Tuning a nanobody against a Piscirickettsiaceae transporter

The target, a transporter from Piscirickettsiaceae (possibly just one domain of it): MAIQMIQKSLLTMKKFKSALPSALLLIYFHPTLAWTAETEAQILLGGFYASGQSDITASSDSEVIGLPIGLNVQKGRWSGSVLTSYLNAYRKDDTLTNQSVSGIGDTFITLGYDLTQMPWITLSLNHKIPTGSVEKGLSTGEADTGVQLDYFNTLSTSNSVFASVGYKSVGRVSGVAMQDPMNASAGMSHFLTKSVYIGGSIDYNESIYKELKDTTGVSLFSGISLSKRHQLLLTTYYDNTDSYQISANISIALFD

The starting nanobody, numbered sequentially like the target: QVQLQESGGGLVQAGGSLRLSCAASGTTRRIIVMGWYRQAPGKEREFVATINSNGGTDYADSVKGRFTISRDNAKNTVYLQMNSLKPEDTAVYYCAVHKMQLRAYGLFYLYWGQGTQVTVSS

Modelled complex:
Amino acid sequence: MAIQMIQKSLLTMKKFKSALPSALLLIYFHPTLAWTAETEAQILLGGFYASGQSDITASSDSEVIGLPIGLNVQKGRWSGSVLTSYLNAYRKDDTLTNQSVSGIGDTFITLGYDLTQMPWITLSLNHKIPTGSVEKGLSTGEADTGVQLDYFNTLSTSNSVFASVGYKSVGRVSGVAMQDPMNASAGMSHFLTKSVYIGGSIDYNESIYKELKDTTGVSLFSGISLSKRHQLLLTTYYDNTDSYQISANISIALFD
Amino acid sequence: QVQLQESGGGLVQAGGSLRLSCAASGTTRRIIVMGWYRQAPGKEREFVATINSNGGTDYADSVKGRFTISRDNAKNTVYLQMNSLKPEDTAVYYCAVHKMQLRAYGLFYLYWGQGTQVTVSS
């Protein structure tokens, strides 16, 4: 009896220890493991408010407040990011309840590779992990995988242009009419000072829901260098569905 | 995490020439603009010259025709050739770079060197 119980305990500990190395391998891309003089990392923190149509709520008329948090890492041609949010969402077209829902949203992972430096062209793979609550309607519960191609170039020492095109394969929810959306954007930016830039873009997005409208909108943004480590990004957006978004995000460099 | 090392400053007679260098090291892949700024005692830091990755240049009016900015992309180094120097050019000269960090709406970081003194005697 006692020997068999000891052997079972040892086998359980052995299995647990074996799982720990596997878990550490899954986080091998963790920024602390990649810290070198050749590596950059930033934390992103911010807030947004969105009104109107949203894929987050699967609704044509909602309000969403989000508190995103992210990590971005670059080394050589490679880049990676992880982004999630804490959300509060209210569906204005829900006449049965006057309540919002709150919780963590889905988690987005990106892996990018710079094909060229200038013009700066990057190919990225994007993956959505459905960490949001399906019961609260903050996630589909399905994973998405996509590709993005990004272009950036300078026209002068103070003017730049950019464009992006992407496509994603979305996980399907039974009984919901869904599609694999495209997105595209093009825009430009201008440095007002060495520390402040402004810009704008035209943004096209297909919804993951066939019942929602595809959007064409305009973004306006400003970036402000607050210090060597702190960058502030302010954005506004408005589209053909009378939807809008405002956001403020701070990027904090983890290395000097 | 870009490190900027300036060199080439010093004391020179009016009418003389100096060539400043700024070598960028560390995470340099996404640098989009490099340039020079200067600050004289009791004055605000002012723009001198910039060069983008495609070789496009811009100069302050006070230095046009006398200063030439250039870069060596392979070495991530920017140069400022300063000719026909005047006592008014006396300042600490700073190297600066803009680097793009994030795709979304072009988040840029601004990095500065520690500066190099240029003194032009009359």

All structures here are predictions, and the binding outcomes were computed from them rather than measured.

Trial 1 combined N54G and G56Q in CDR2 with Y109F in CDR3, and was predicted to destabilize the complex severely. N54 had hydrogen-bonded to the target's N153 and T154, Y109 had done so with target S251, and G56 had only grazed target T157. Losing the amide and hydroxyl may have mattered, but the variant could not be placed reliably, and no single swap could be blamed.

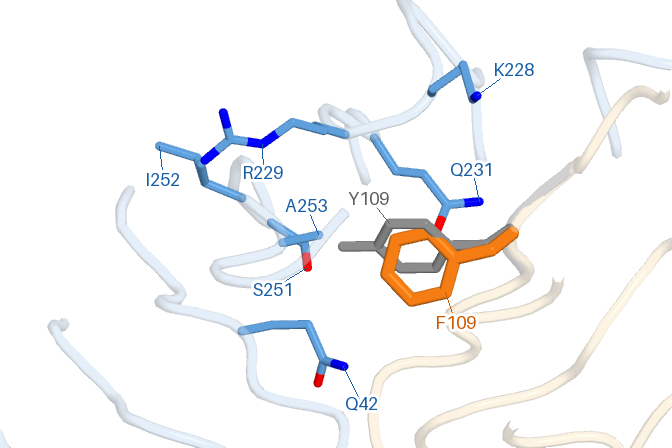
Y109F near target Q42, Q231 and S251, with the old side chain gray, the new one orange and target residues blue. The close-ups each come from a single predicted structure, whose polar contacts are dashed; a bond that most other predictions lack is treated as absent in the text.

Trial 2 tried R29E in CDR1, leaving the nanobody less likely to bind, by the model. The arginine had rested against the target's R77, D114 and Q117. Reversing its charge might have eased repulsion from R77 while creating it with D114, though no dependable pose emerged to check this.

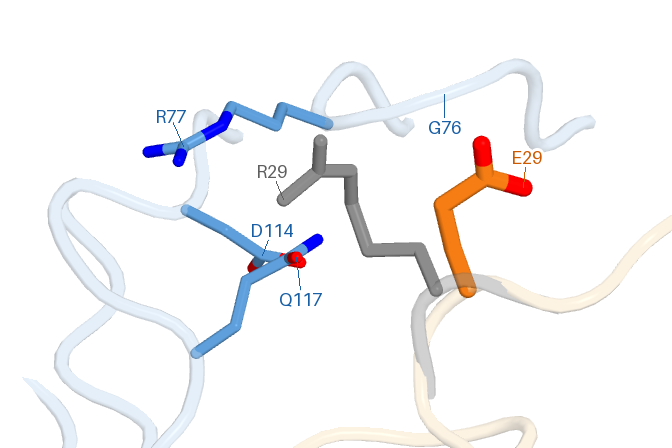
R29E beside target R77, D114 and Q117.

In trial 3, N54W in CDR2 made binding far less likely, by the model. The new pose was uncertain, but this swap stood alone, suggesting that a bulky tryptophan could not replace asparagine's hydrogen bonds to target N153 and T154.

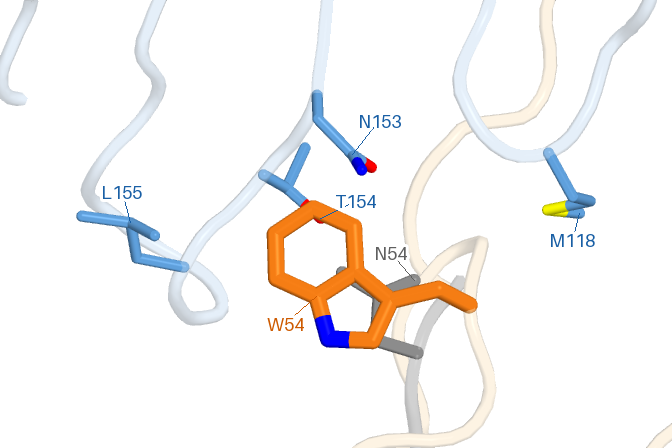
N54W with target M118, N153 and T154.

Trial 4 paired N52S in CDR2 with K99N in CDR3, and the predicted result was a much less stable complex. N52 had hydrogen-bonded to target T154 and the backbone of S156, while K99 had formed a salt bridge with target E40. Serine has less reach and asparagine has no charge, so either could have contributed. The model found no convincing pose.

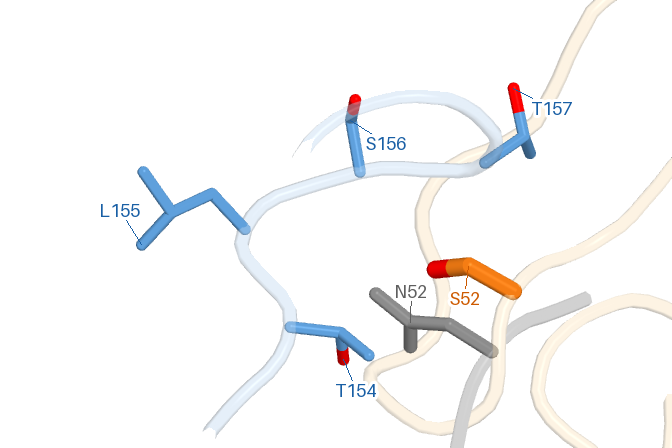
N52S next to target T154, S156 and T157.

Trial 5, Y111I in CDR3, was predicted to destabilize the complex greatly. The tyrosine had hydrogen-bonded to target E40, which an isoleucine side chain cannot do. With the variant's placement unresolved, that explanation remained an inference.

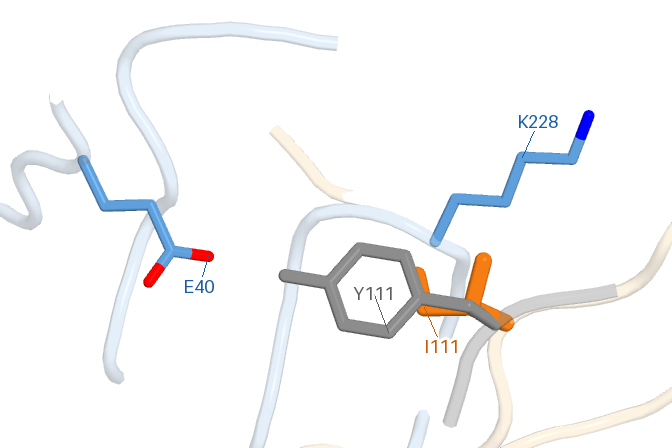
Y111I near target E40 and K228, with the variant laid onto the earlier design's pose.

With M100G in CDR3, trial 6 was much less likely to bind, by the model. Methionine had lain against the target's aromatic W120 and F152. Glycine removed that hydrophobic cover and may have loosened the loop, although the new geometry was too uncertain to read.

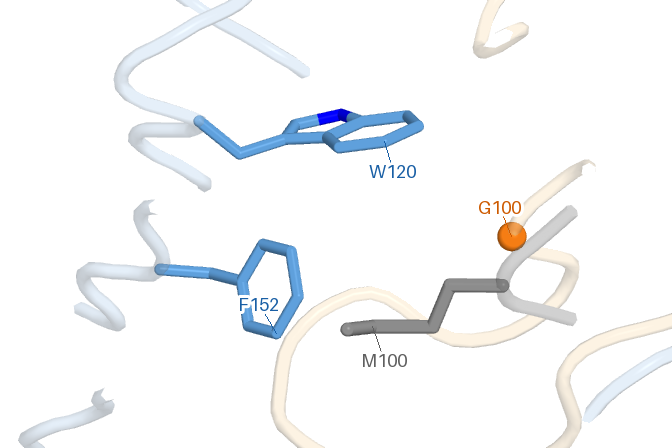
M100G by target W120 and F152.

Trial 7 introduced R103P in CDR3 and was predicted to stabilize the complex substantially, becoming the baseline. Both arginine and proline leaned on target D150, and binder R29 lost its contact with target Q117, so the contacts did not explain the gain. Arginine had formed no salt bridge with D150, and proline's rigid ring perhaps held the loop in a suitable shape.

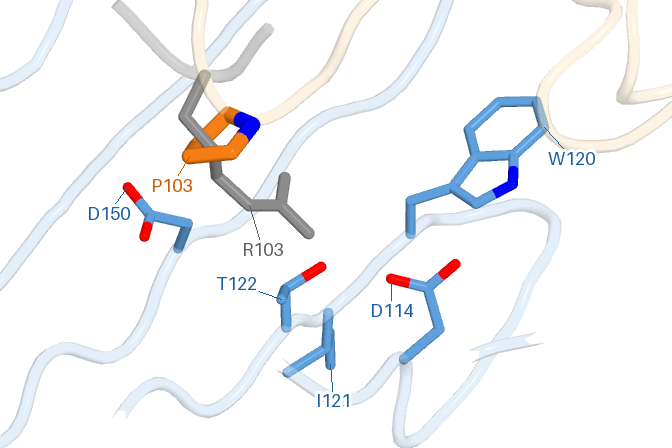
R103P with target W120, T122 and D150.

Trial 8 brought together R30K and I31L in CDR1 and S53M in CDR2. By the model, binding became far less likely. Lysine kept the salt bridge to target D114 but lost the hydrogen bond to T122. Methionine reached target F152 but gave up serine's hydrogen bond to T154, and L31 lost isoleucine's faint contact with the target. Even conservative swaps altered the contacts, though their separate costs were unknown.

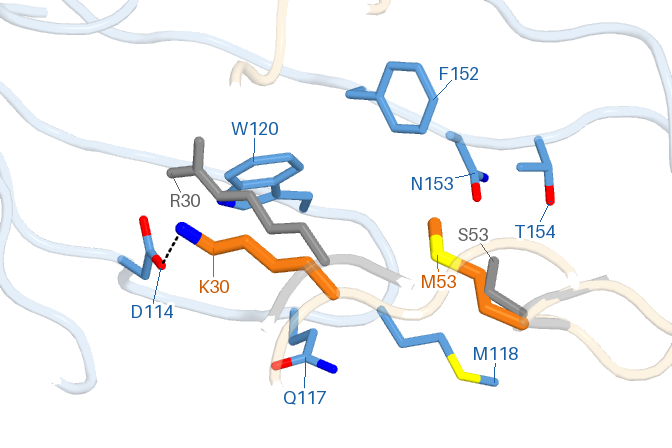
S53M and R30K among target D114, M118, W120, F152 and T154.

In trial 9, D58N in CDR2 and Y105D in CDR3 were predicted to destabilize the complex markedly. Position 58 stayed against target T157, but position 105 left target F152 and only brushed L233 as the pose shifted. A carboxylate plausibly suited these hydrophobic surroundings poorly, although it was not tested alone.

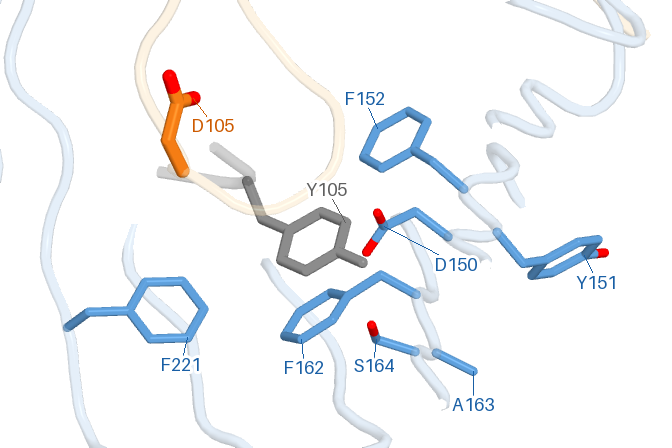
Y105D near target D150, F152, F162 and F221.

Trial 10 made the CDR3 swap H98L, and the model rated the nanobody much less likely to bind. Histidine had touched target F191 and K194 and hydrogen-bonded to the K194 backbone. Leucine kept only F191, suggesting that this site needed a polar group as well as bulk.

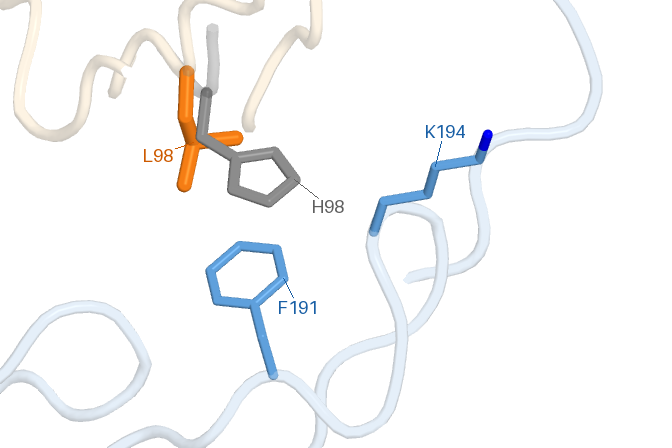
H98L beside target F191 and K194.

Trial 11 combined R30G in CDR1 with Y105G in CDR3. The pair was predicted to stabilize the complex and became the baseline. Position 30 lost its salt bridge to target D114 and hydrogen bond to T122, position 105 left target F152, and binder F108 gained contact with target V196. These mostly lost contacts did not account for the improvement, though smaller residues may have let the loops settle.

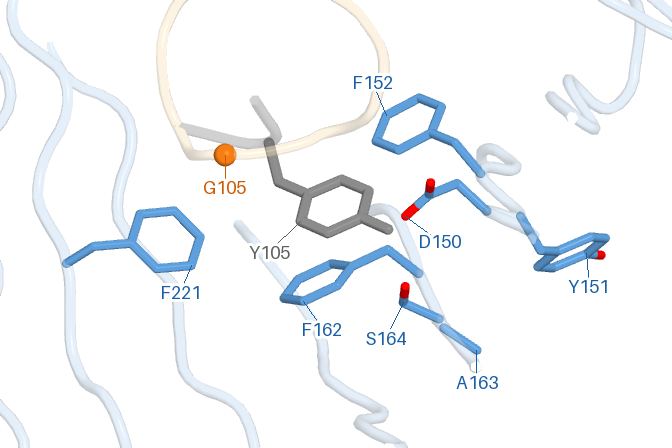
Y105G with target F152, F162 and F221.

Trial 12 tried N52D and S53P in CDR2 with Q101L in CDR3, giving a design more likely to bind, by the model. All three were carried forward. D52 hydrogen-bonded to the backbone of target T157, where asparagine had used S156. P53 lost serine's hydrogen bond but sat against target M118 and T154, and L101 made firmer contact with target Q42. A stiffer CDR2 or closer packing could have helped, but the credit could not be divided.

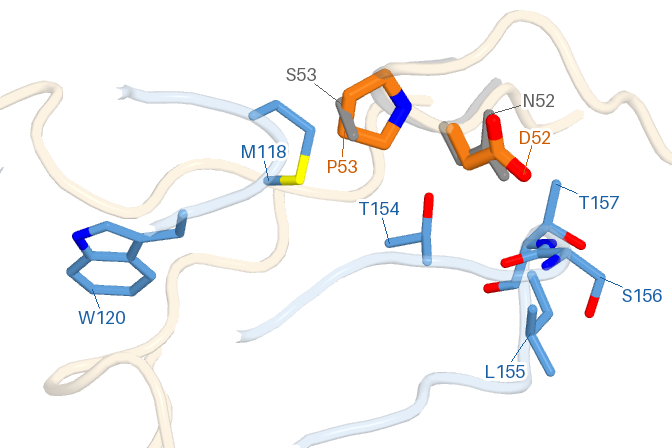
N52D and S53P alongside target M118, T154, S156 and T157.

Trial 13 joined I32L in CDR1 to P103R and L110E in CDR3, with a large predicted loss of stability. The pose moved, and the restored arginine only skimmed target T110, whereas proline had nestled against W120 and D150. L32 lost target F191, while E110 stayed against target K194 without a salt bridge. The result fitted the earlier preference for proline, though the other swaps may have contributed.

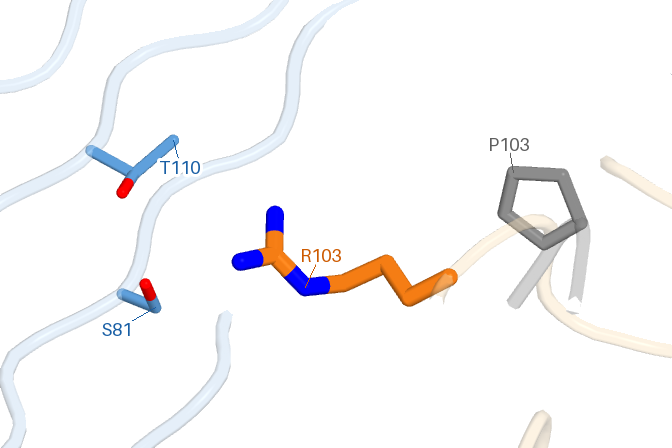
P103R near target S81 and T110, with the old binder laid onto the new pose.

In trial 14, P53R in CDR2, with G105Y and L110T in CDR3, made binding far less likely, by the model. R53 left target T154 and hydrogen-bonded to the Q117 backbone, and Y105 made only glancing contacts. T110 gained a hydrogen bond to the target's K194 backbone, but binder H98 lost its own, as did binder D52 with target T157. The new bonds may have come at the expense of more useful ones.

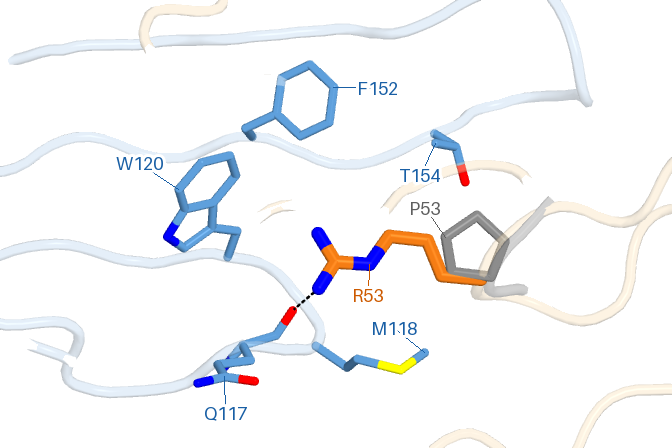
P53R with target Q117, M118 and T154.

Trial 15 tested G30D in CDR1 with Y109E and L110I in CDR3, and was predicted to destabilize the complex strongly. D30 hydrogen-bonded to target W120 but lay near the acidic D114, and E109 similarly approached target E40. I110 stayed against target K194 and added S195. Charge repulsion was a plausible cause, and the pose shifted, again breaking binder D52's bond to target T157.

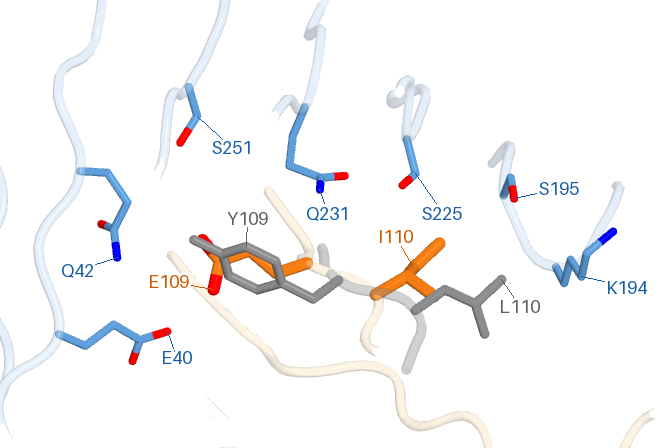
Y109E and L110I among target E40, K194, S195 and Q231.

Trial 16 paired R29A in CDR1 with L107I in CDR3. Predicted stability was essentially unchanged, and the baseline stayed. Alanine gave up the salt bridge that R29 had by then formed with target D114, along with contacts to Q74 and W120. I107 met the same target residues as leucine: Q231, L233 and S251. The salt bridge appeared dispensable here, unless the swaps offset each other.

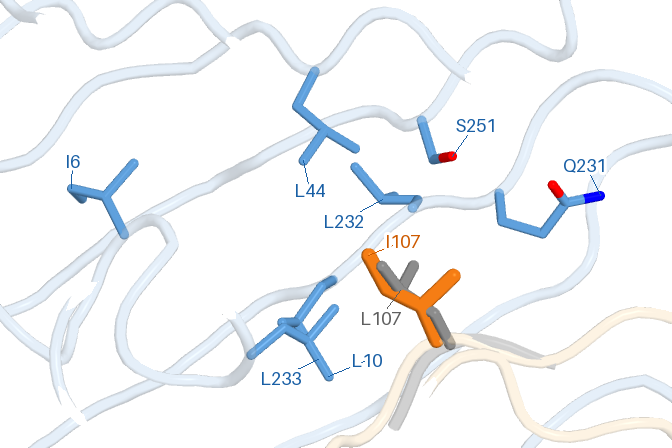
L107I against target Q231, L233 and S251.

The best design came from trial 12 and carried R30G, N52D, S53P, Q101L, R103P and Y105G. It had a confidently predicted interface and was far more likely to bind than the start, by the model.

Its sequence: QVQLQESGGGLVQAGGSLRLSCAASGTTRGIIVMGWYRQAPGKEREFVATIDPNGGTDYADSVKGRFTISRDNAKNTVYLQMNSLKPEDTAVYYCAVHKMLLPAGGLFYLYWGQGTQVTVSS

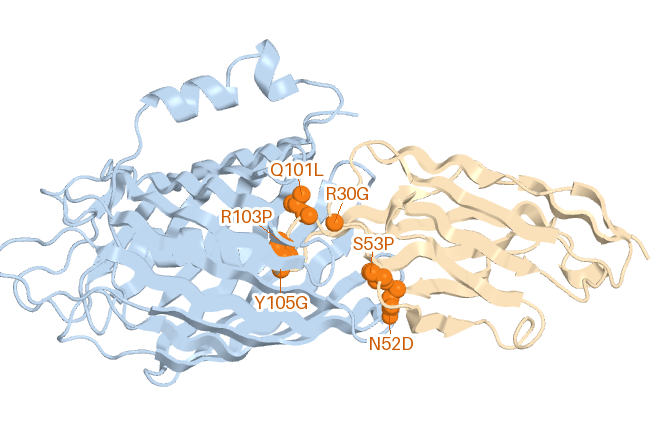
The whole final complex, with the target pale blue, the binder pale orange and side chains that differ from the start as orange spheres.

For this target, the predictions favor a largely hydrophobic CDR3 lying across the strands. Binder F108 sat against target F191, V196 and Y197, with an aliphatic residue at 107 against target L233. Proline at 103, against target W120 and D150, was the only swap to improve the prediction on its own. Methionine was preferred to glycine at 100, and glycine at 30 and 105 and leucine at 101 did well in combination.

Around that patch, the predictions favor well-placed polar groups: binder H98 for the target's K194 backbone, N54 for target N153 and T154, and probably K99 for target E40. In CDR2, D52 and P53 suited the target's T154 to T157 stretch. Tyrosine at 111 is worth keeping, although its bond to target E40 was absent from the final model.

The predictions argue against tryptophan at binder position 54, leucine at 98, arginine at 103 and glutamate at 29. On the weaker evidence of combined swaps, they also discourage long side chains at 53 and acidic ones at 30, 105 and 109, where they would meet the target's own acids or its hydrophobic surface.